Client: The target is an ASCH domain-containing protein, and the site mixes positively charged side chains, exposed backbone and small nonpolar patches. How does a nanobody satisfy all three?

The target sequence is: MIYKAISLKQPWANLVASGKKAIETRKWKTNYRGDLVICSSKKPDIHPAGYALCIAELYHIEPMKKNHERHACIKVYPGAYSWFLKNIRPISPIIPVKGQLGIFDLKL

The starting nanobody is: QVQLQESGGGLVQPGSSLRLSCAASGFEDDDVYMHWVRQAPGKGPEWVSSINYEENDINYATSVKGRFSISRDNPSKTLYLQMNSLRPEDSAVYYCARQDVSFIGGRIIFRFYRGQGTQVTVSS

Folding the sequences together gives this model.
Amino acid sequence: MIYKAISLKQPWANLVASGKKAIETRKWKTNYRGDLVICSSKKPDIHPAGYALCIAELYHIEPMKKNHERHACIKVYPGAYSWFLKNIRPISPIIPVKGQLGIFDLKL
Amino acid sequence: QVQLQESGGGLVQPGSSLRLSCAASGFEDDDVYMHWVRQAPGKGPEWVSSINYEENDINYATSVKGRFSISRDNPSKTLYLQMNSLRPEDSAVYYCARQDVSFIGGRIIFRFYRGQGTQVTVSS
């Protein structure tokens, strides 16, 4: 299967996988809505790094607001967009992957 | 210390219903997604269903949607899967699972937990 994927630095990738981080933040937005494989970046080398951890559904993007900070696990910053995630599905065992910038195609 | 224990599996005929339970104990933080995953002989694990703590994000694999119903009882720390209209292709070991993070000394520690599983066999 080929999936759309996105890379997050740890510890934020782990927080998405557990469901504690329901909002990802970026200084850019996309018209894409649907499933994203959540991958952990190789750097920082915080276990697990360089893996596909879970699948989440991207369902909404809007400019980041102060009341998003709890679920984004980060303070609001200039130009930020909040990417709303739901429908977390585990990938077990986790799969080693090479991440890329932005949204990329990943074969699992 | 931490434990997930599935129960409620069995041998049933096609079209039957079963209700699976999963008792969670020893976890410090229950505010995580809980999942049902199944594994048939010779196949890889298959995600079946998930539910978040607030019970407002509930999702099913297309193969079971309309037949299975996930629920959780947060006071008793128990996860359920109601399985109706069972088919032979539903035969598998069913596991409950959670992906956790822990905050220990400023570190975030990832853990994947699942139980021992409960066997569901649907056969004439």
């Amino acid at each position: 299967m080929i999936y759309k994927a996105i890379s997050l630095k740890q510890p934020w990738a782990n927080l998405v996988a557990s469901g504690k981080k329901a909002i990802e933040t970026r200084k850019w937005k996309t018209n894409y809505r649907g499933d994203l494989v959540i991958c952990s970046s190789k750097k920082p080398d915080i276990h697990p790094a360089g893996y596909a951890l879970c699948i989440a559904e991207l369902y909404h993007i809007e400019p980041m607001k102060k009341n998003h900070e709890r679920h984004a696990c980060i303070k609001v910053y200039p130009g930020a967009y909040s990417w709303f995630l739901k429908n977390i599905r585990p990938i077990s065992p986790i799969i080693p992957v090479k991440g890329q910038l932005g949204i990329f195609d990943l074969k699992l | 210390q931490v434990q997930l224990q599935e129960s409620g599996g069995g041998l049933v005929q096609p079209g039957s219903s079963l209700r699976l339970s999963c008792a969670a104990s020893g976890f410090e933080d229950d505010d995580v997604y809980m999942h049902w995953v199944r594994q048939a002989p010779g196949k890889g694990p298959e995600w079946v269903s998930s539910i978040n703590y607030e019970e407002n994000d509930i999702n099913y694999a297309t193969s079971v949607k309309g037949r299975f119903s996930i629920s959780r009882d947060n006071p008793s720390k128990t996860l359920y899967l109601q399985m109706n209209s069972l088919r032979p292709e539903d035969s598998a070991v069913y596991y409950c699972a959670r992906q956790d993070v822990s905050f220990i000394g400023g570190r975030i520690i990832f853990r994947f937990y699942r139980g021992q599983g409960t066997q569901v066999t649907v056969s004439s």

Consultant: It has to balance charge, hydrogen bonding and shape. All structures and binding effects here are computed rather than measured. Numbering runs sequentially along each chain, without an antibody scheme, and each step is compared with the best design so far, the reference.

Client: What does D31E/Y33T do in CDR1?

Consultant: It is predicted to boost binding and becomes the reference. Binder Asp31 only grazes target Lys20, whereas the longer Glu31 forms a salt bridge with target Arg70. Thr33 gives up the tyrosine's packing against target Gly19 and Ile88 but keeps the backbone hydrogen bond to Ser18. Two hydrogen bonds disappear elsewhere, while binder Asp29 and Val32 settle against Lys20. Neither change can take the credit alone.

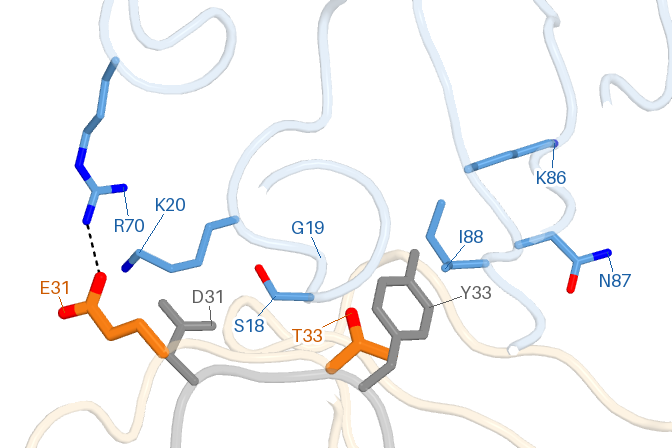
D31E/Y33T near target Ser18, Lys20, Arg70 and Ile88, with old side chains gray, new ones orange and target residues blue. Only one of the repeated predictions is pictured each time, with dashes for its possible hydrogen bonds; the text goes by what most predictions agree on, which may be fewer bonds.

Client: And D29Y, in the same loop?

Consultant: Predicted binding is greatly diminished, so Asp29 stays. The aspartate lies against target Lys20 and pairs with its charge. Tyrosine is bulky and neutral, and the variant cannot be placed reliably, which suggests that the salt bridge is an anchor.

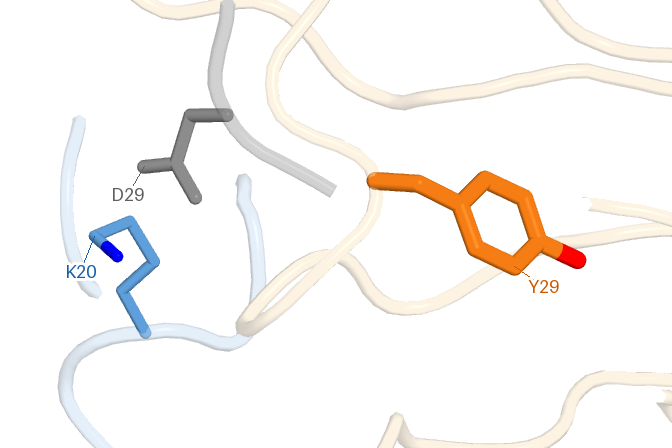
D29Y beside target Lys20, with the variant laid onto the reference pose.

Client: What about F110D in CDR3?

Consultant: This is expected to diminish binding sharply. Binder Phe110 rests against target Asn14 and Pro48, and with aspartate no dependable pose emerges. A small charged group probably cannot cover that surface, and it is costly to strip of water.

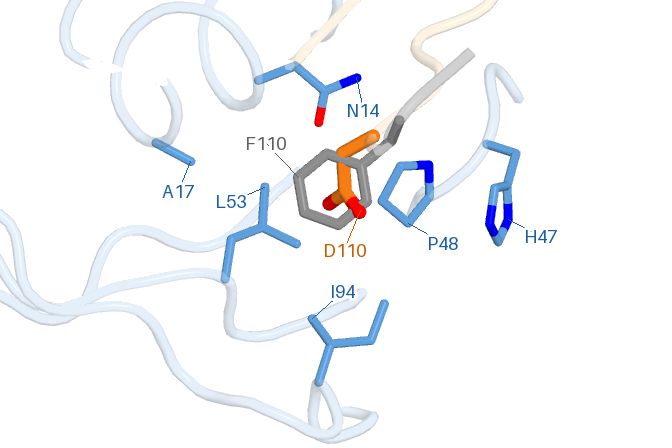
F110D laid onto the reference pose, near target Asn14, Ala17, Pro48 and Leu53.

Client: How does I108T fare, also in CDR3?

Consultant: It boosts predicted binding and is carried forward. Binder Ile108 touches target Pro11 and Ile46, while threonine keeps only Ile46, and binder Asp29 loses its packing against target Lys20. Those losses don't explain the gain, though a smaller, more polar residue may suit this spot.

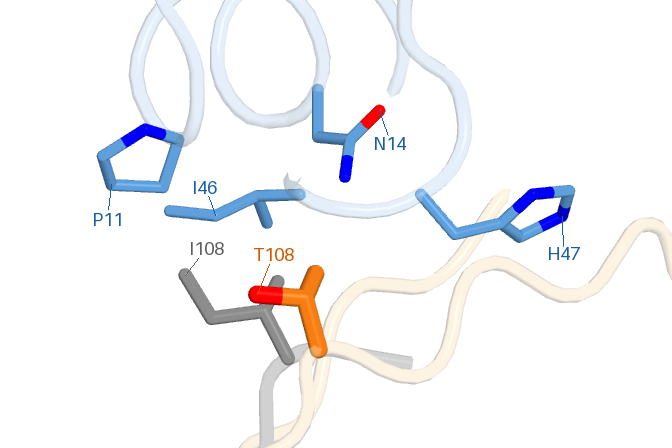
I108T among target Pro11, Asn14, Ile46 and His47.

Client: What happens with F103Y in that loop?

Consultant: A boost is predicted, and Tyr103 joins the reference. The phenylalanine only brushes target Pro11, and tyrosine has no lasting target contact, although binder Asp29 regains its packing against target Lys20. The hydroxyl might suit an exposed position, but no direct contact accounts for the result.

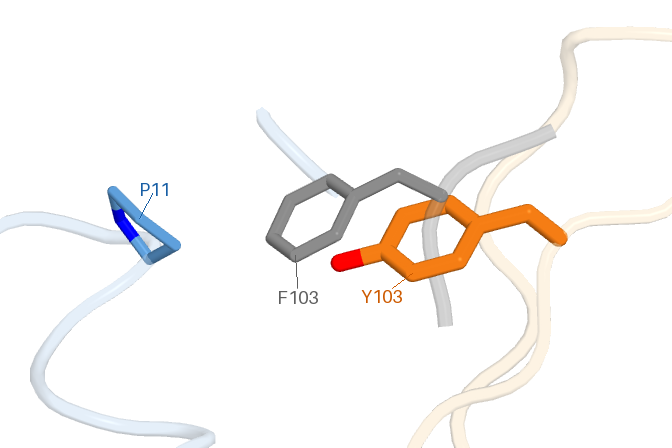
F103Y near target Pro11.

Client: And E31D/F112W, spanning CDR1 and CDR3?

Consultant: Together they greatly diminish computed binding, and neither is kept. Binder Asp31 still pairs with target Arg70. Phe112 lies against target Pro90 and Ser92, whereas tryptophan retains only Pro90, and binder Asp29 loses its packing against target Lys20. The larger ring may fit poorly, but this step cannot separate the two changes.

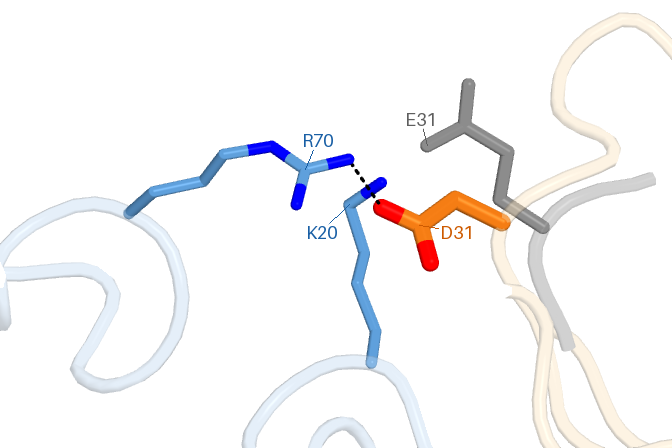
E31D with target Lys20 and Arg70.

Client: What does T33V do in CDR1?

Consultant: Predicted binding is essentially unchanged, so Thr33 remains. Valine keeps the hydrogen bond to target Ser18 and adds contact with Gly19. That bond joins two backbones, which may be why a similarly shaped side chain serves equally well.

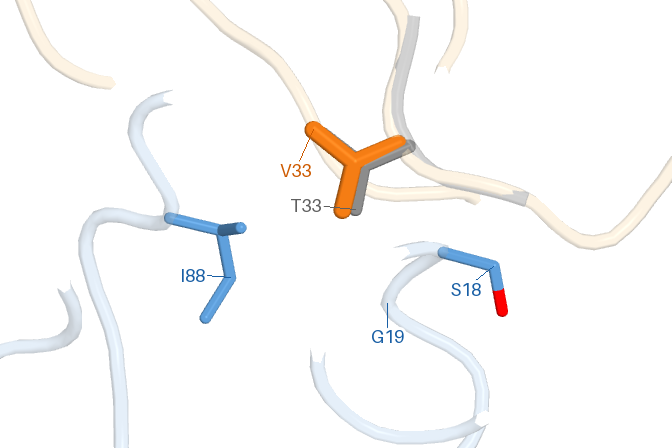
T33V beside target Ser18, Gly19 and Ile88.

Client: How about T108Y in CDR3?

Consultant: It is modelled to diminish binding and is dropped. Binder Thr108 now only skims target Asn14, Ile46 and His47, while tyrosine presses against Pro11 and Ile46, as isoleucine does. Both larger residues trail threonine, so extra bulk here seems unhelpful even when it adds contact.

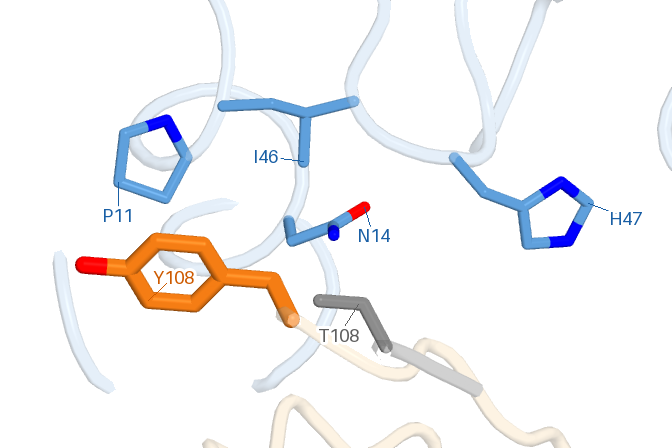
T108Y among target Pro11, Asn14, Ile46 and His47.

Client: And D100S, earlier in that loop?

Consultant: Expected binding holds about level, and the reference stands. Binder Asp100 hardly reaches target Ser18, and serine finds no steady partner. Binder Gln99 trades contact with target Pro90 for Ser18, and binder Val101 leaves target Asn14. The charge at 100 appears to contribute little.

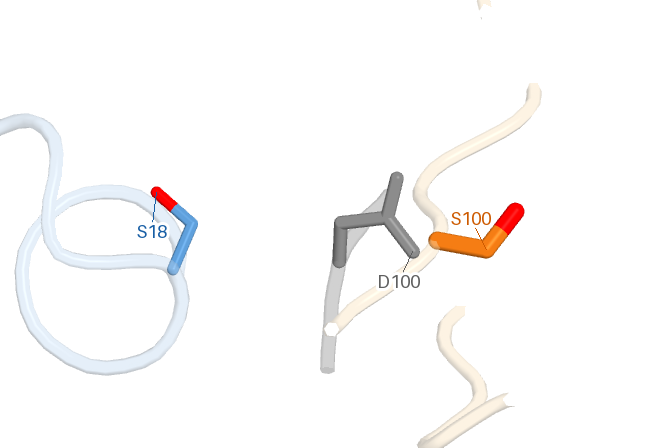
D100S near target Ser18.

Client: What comes of T33H/F110H?

Consultant: The pair is predicted to diminish binding severely and is set aside. In the reference, binder Thr33 bonds to the backbone of target Ser18, and binder Phe110 covers target Asn14, Ala17, Pro48 and Leu53. The variant has no trustworthy pose. A more polar ring may suit that largely nonpolar patch poorly, echoing F110D, but His33 could also be responsible.

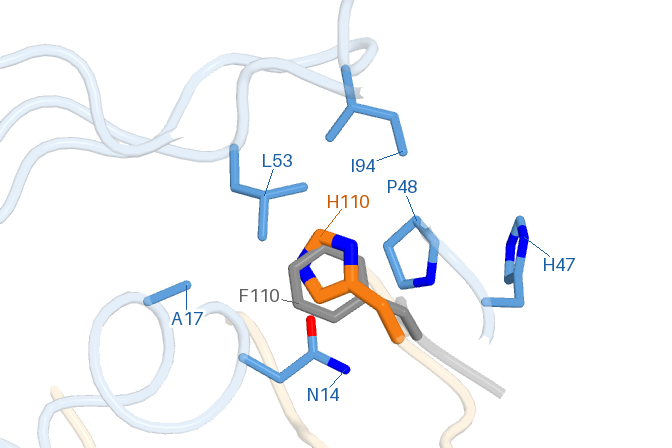
F110H with target Asn14, Ala17, Pro48 and Leu53.

Client: What about S50D in CDR2?

Consultant: Computed binding diminishes steeply, so Ser50 stays. The serine lightly touches target Asn87 and Ile88. Aspartate forms a salt bridge with target Lys20, but with the nanobody in a different pose. The original arrangement may have no room for a charge here, and the new ion pair evidently doesn't compensate.

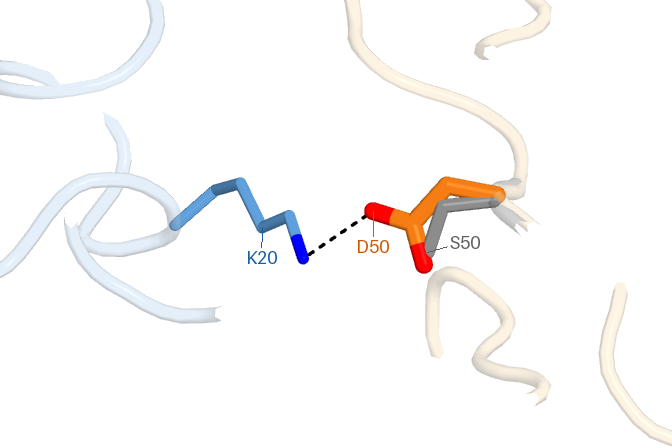
S50D and target Lys20, with the reference binder laid onto the new pose.

Client: And D57N, in the same loop?

Consultant: That is expected to diminish binding greatly. Both side chains lie against target Lys86, but only binder Asp57 hydrogen-bonds to the backbone of target Asn87. The amide has nearly the same shape, yet it replaces an acceptor oxygen with a donor and removes a charge beside the lysine. Either could matter.

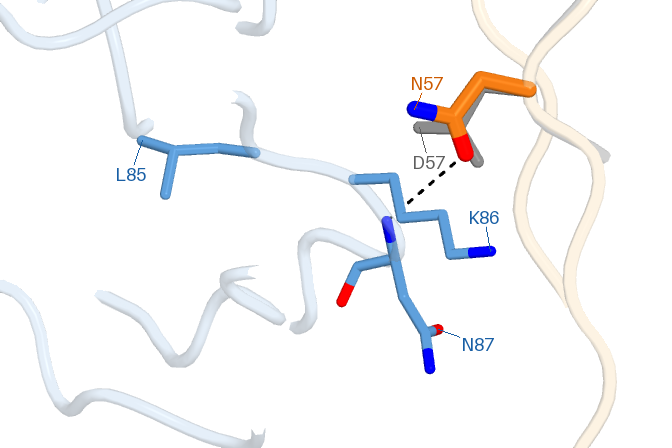
D57N alongside target Leu85, Lys86 and Asn87.

Client: What does Q99K do in CDR3?

Consultant: It strongly diminishes predicted binding. Binder Gln99 sits against target Ala17 and Pro90 and hydrogen-bonds to the backbone of Leu53. The lysine variant finds no convincing placement, plausibly because it brings a positive charge into mostly nonpolar surroundings.

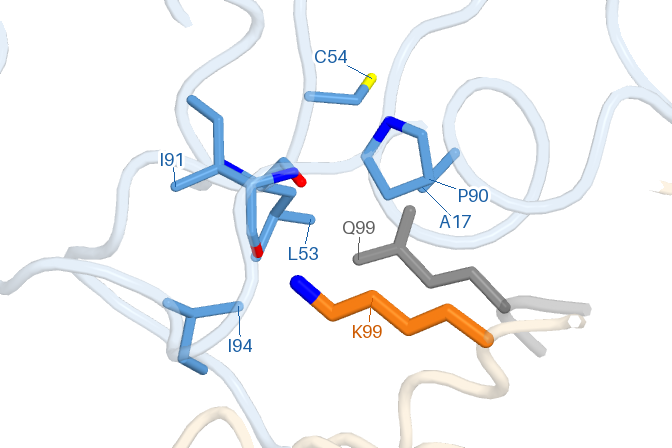
Q99K laid onto the reference pose, near target Ala17, Leu53 and Pro90.

Client: And Q99Y at the same position?

Consultant: Tyrosine is predicted to boost binding and enters the reference. It preserves glutamine's contacts, including the hydrogen bond to target Leu53, and adds packing against Ser18. Target Pro90 also exchanges contact with binder His35 for framework Trp47. A neutral ring with a polar tip probably fills the space better while still satisfying the backbone.

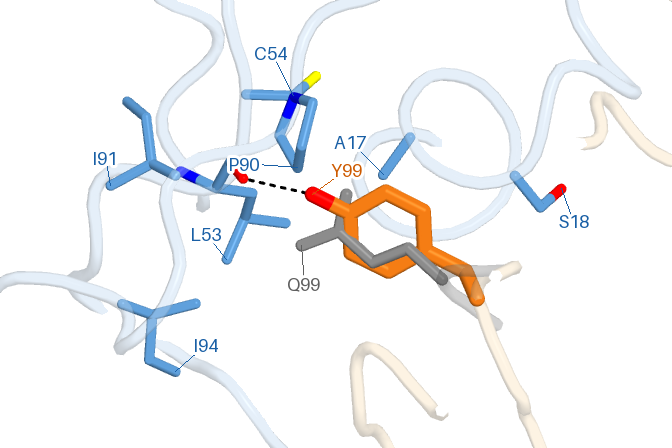
Q99Y among target Ala17, Ser18, Leu53 and Pro90.

Client: How does N59Y fare in CDR2?

Consultant: Modelled binding is greatly diminished, and Asn59 is retained. Asparagine touches target Asn87, and tyrosine reaches Lys86 as well. Binder His35 regains target Pro90 and binder Glu54 pairs with target Arg70, but framework Trp47 loses target Arg89 and Pro90. The ring may disrupt packing worth more than those additions.

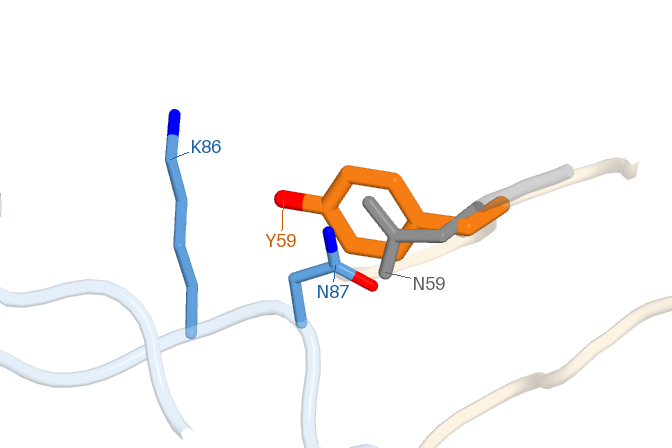
N59Y beside target Lys86 and Asn87.

Client: What about V101L in CDR3?

Consultant: It makes no appreciable difference to predicted binding, so Val101 stays. Both residues rest against target Asn14, and leucine's extra carbon finds no new partner.

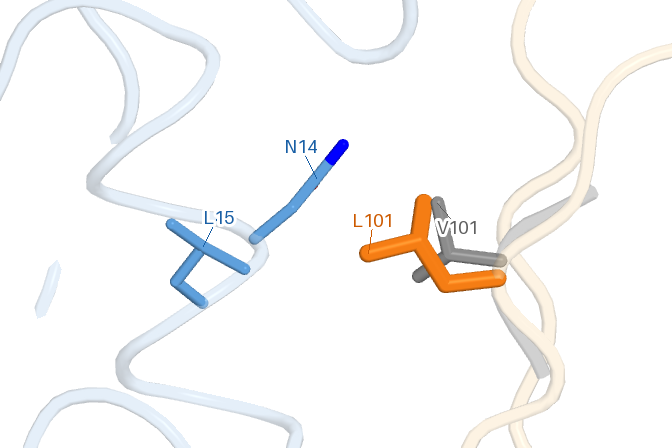
V101L near target Asn14 and Leu15.

Client: And F112I, further along that loop?

Consultant: This change is computed to diminish binding sharply. Binder Phe112 covers target Pro90 and Ser92, whereas isoleucine holds no stable contact. Binder Phe110 also loses target Leu53, although binder Val101 and Thr108 gain contacts. Flat aromatic rings often stack well on proline, which a branched chain probably cannot mimic.

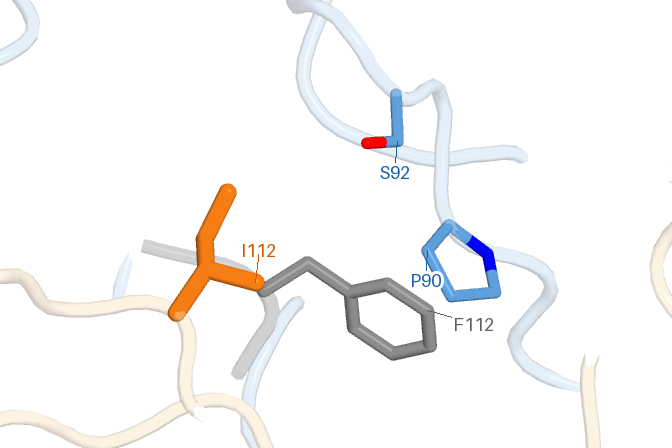
F112I with target Pro90 and Ser92.

Client: Which design ranks highest overall?

Consultant: The one carrying D31E/Y33T/Q99Y/F103Y/I108T. Together these changes are predicted to boost binding greatly over the start, and the interface is modelled with confidence.

Its sequence is: QVQLQESGGGLVQPGSSLRLSCAASGFEDDEVTMHWVRQAPGKGPEWVSSINYEENDINYATSVKGRFSISRDNPSKTLYLQMNSLRPEDSAVYYCARYDVSYIGGRTIFRFYRGQGTQVTVSS

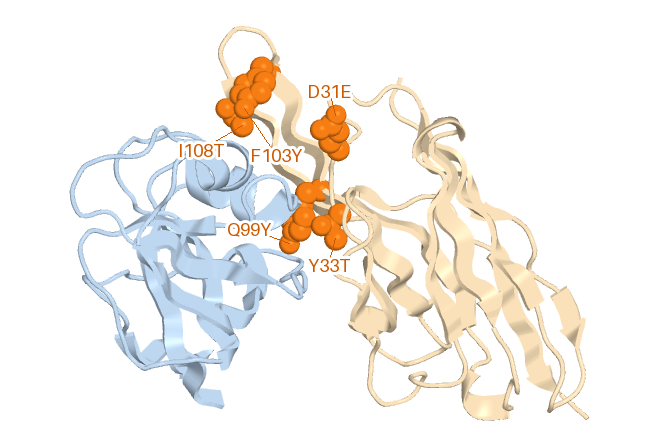
The whole final complex, with the target pale blue, the binder pale orange and side chains that differ from the start as orange spheres.

Client: So what does this target want from a binder?

Consultant: The predictions favor well-placed acids facing its basic residues: binder Asp29 at target Lys20, Glu31 at target Lys20 and Arg70, and Asp57 beside target Lys86, bonding to the Asn87 backbone. The evidence for Glu31 comes only from paired changes. They also favor aromatic rings in CDR3: Tyr99 against target Ala17, Ser18 and Pro90 with a hydrogen bond to Leu53, Phe110 on the patch around target Pro48, and Phe112 on target Pro90 and Ser92.

Elsewhere on the binder, position 33 bonds through its backbone and accepts threonine or valine. Threonine is preferred at 108 and tyrosine at 103, while 100 and 101 tolerate the modest changes tried. The predictions argue against neutralizing Asp29 or Asp57, placing aspartate at 50 or 110 or lysine at 99, adding bulk at 59 or 108, and removing the ring at 112.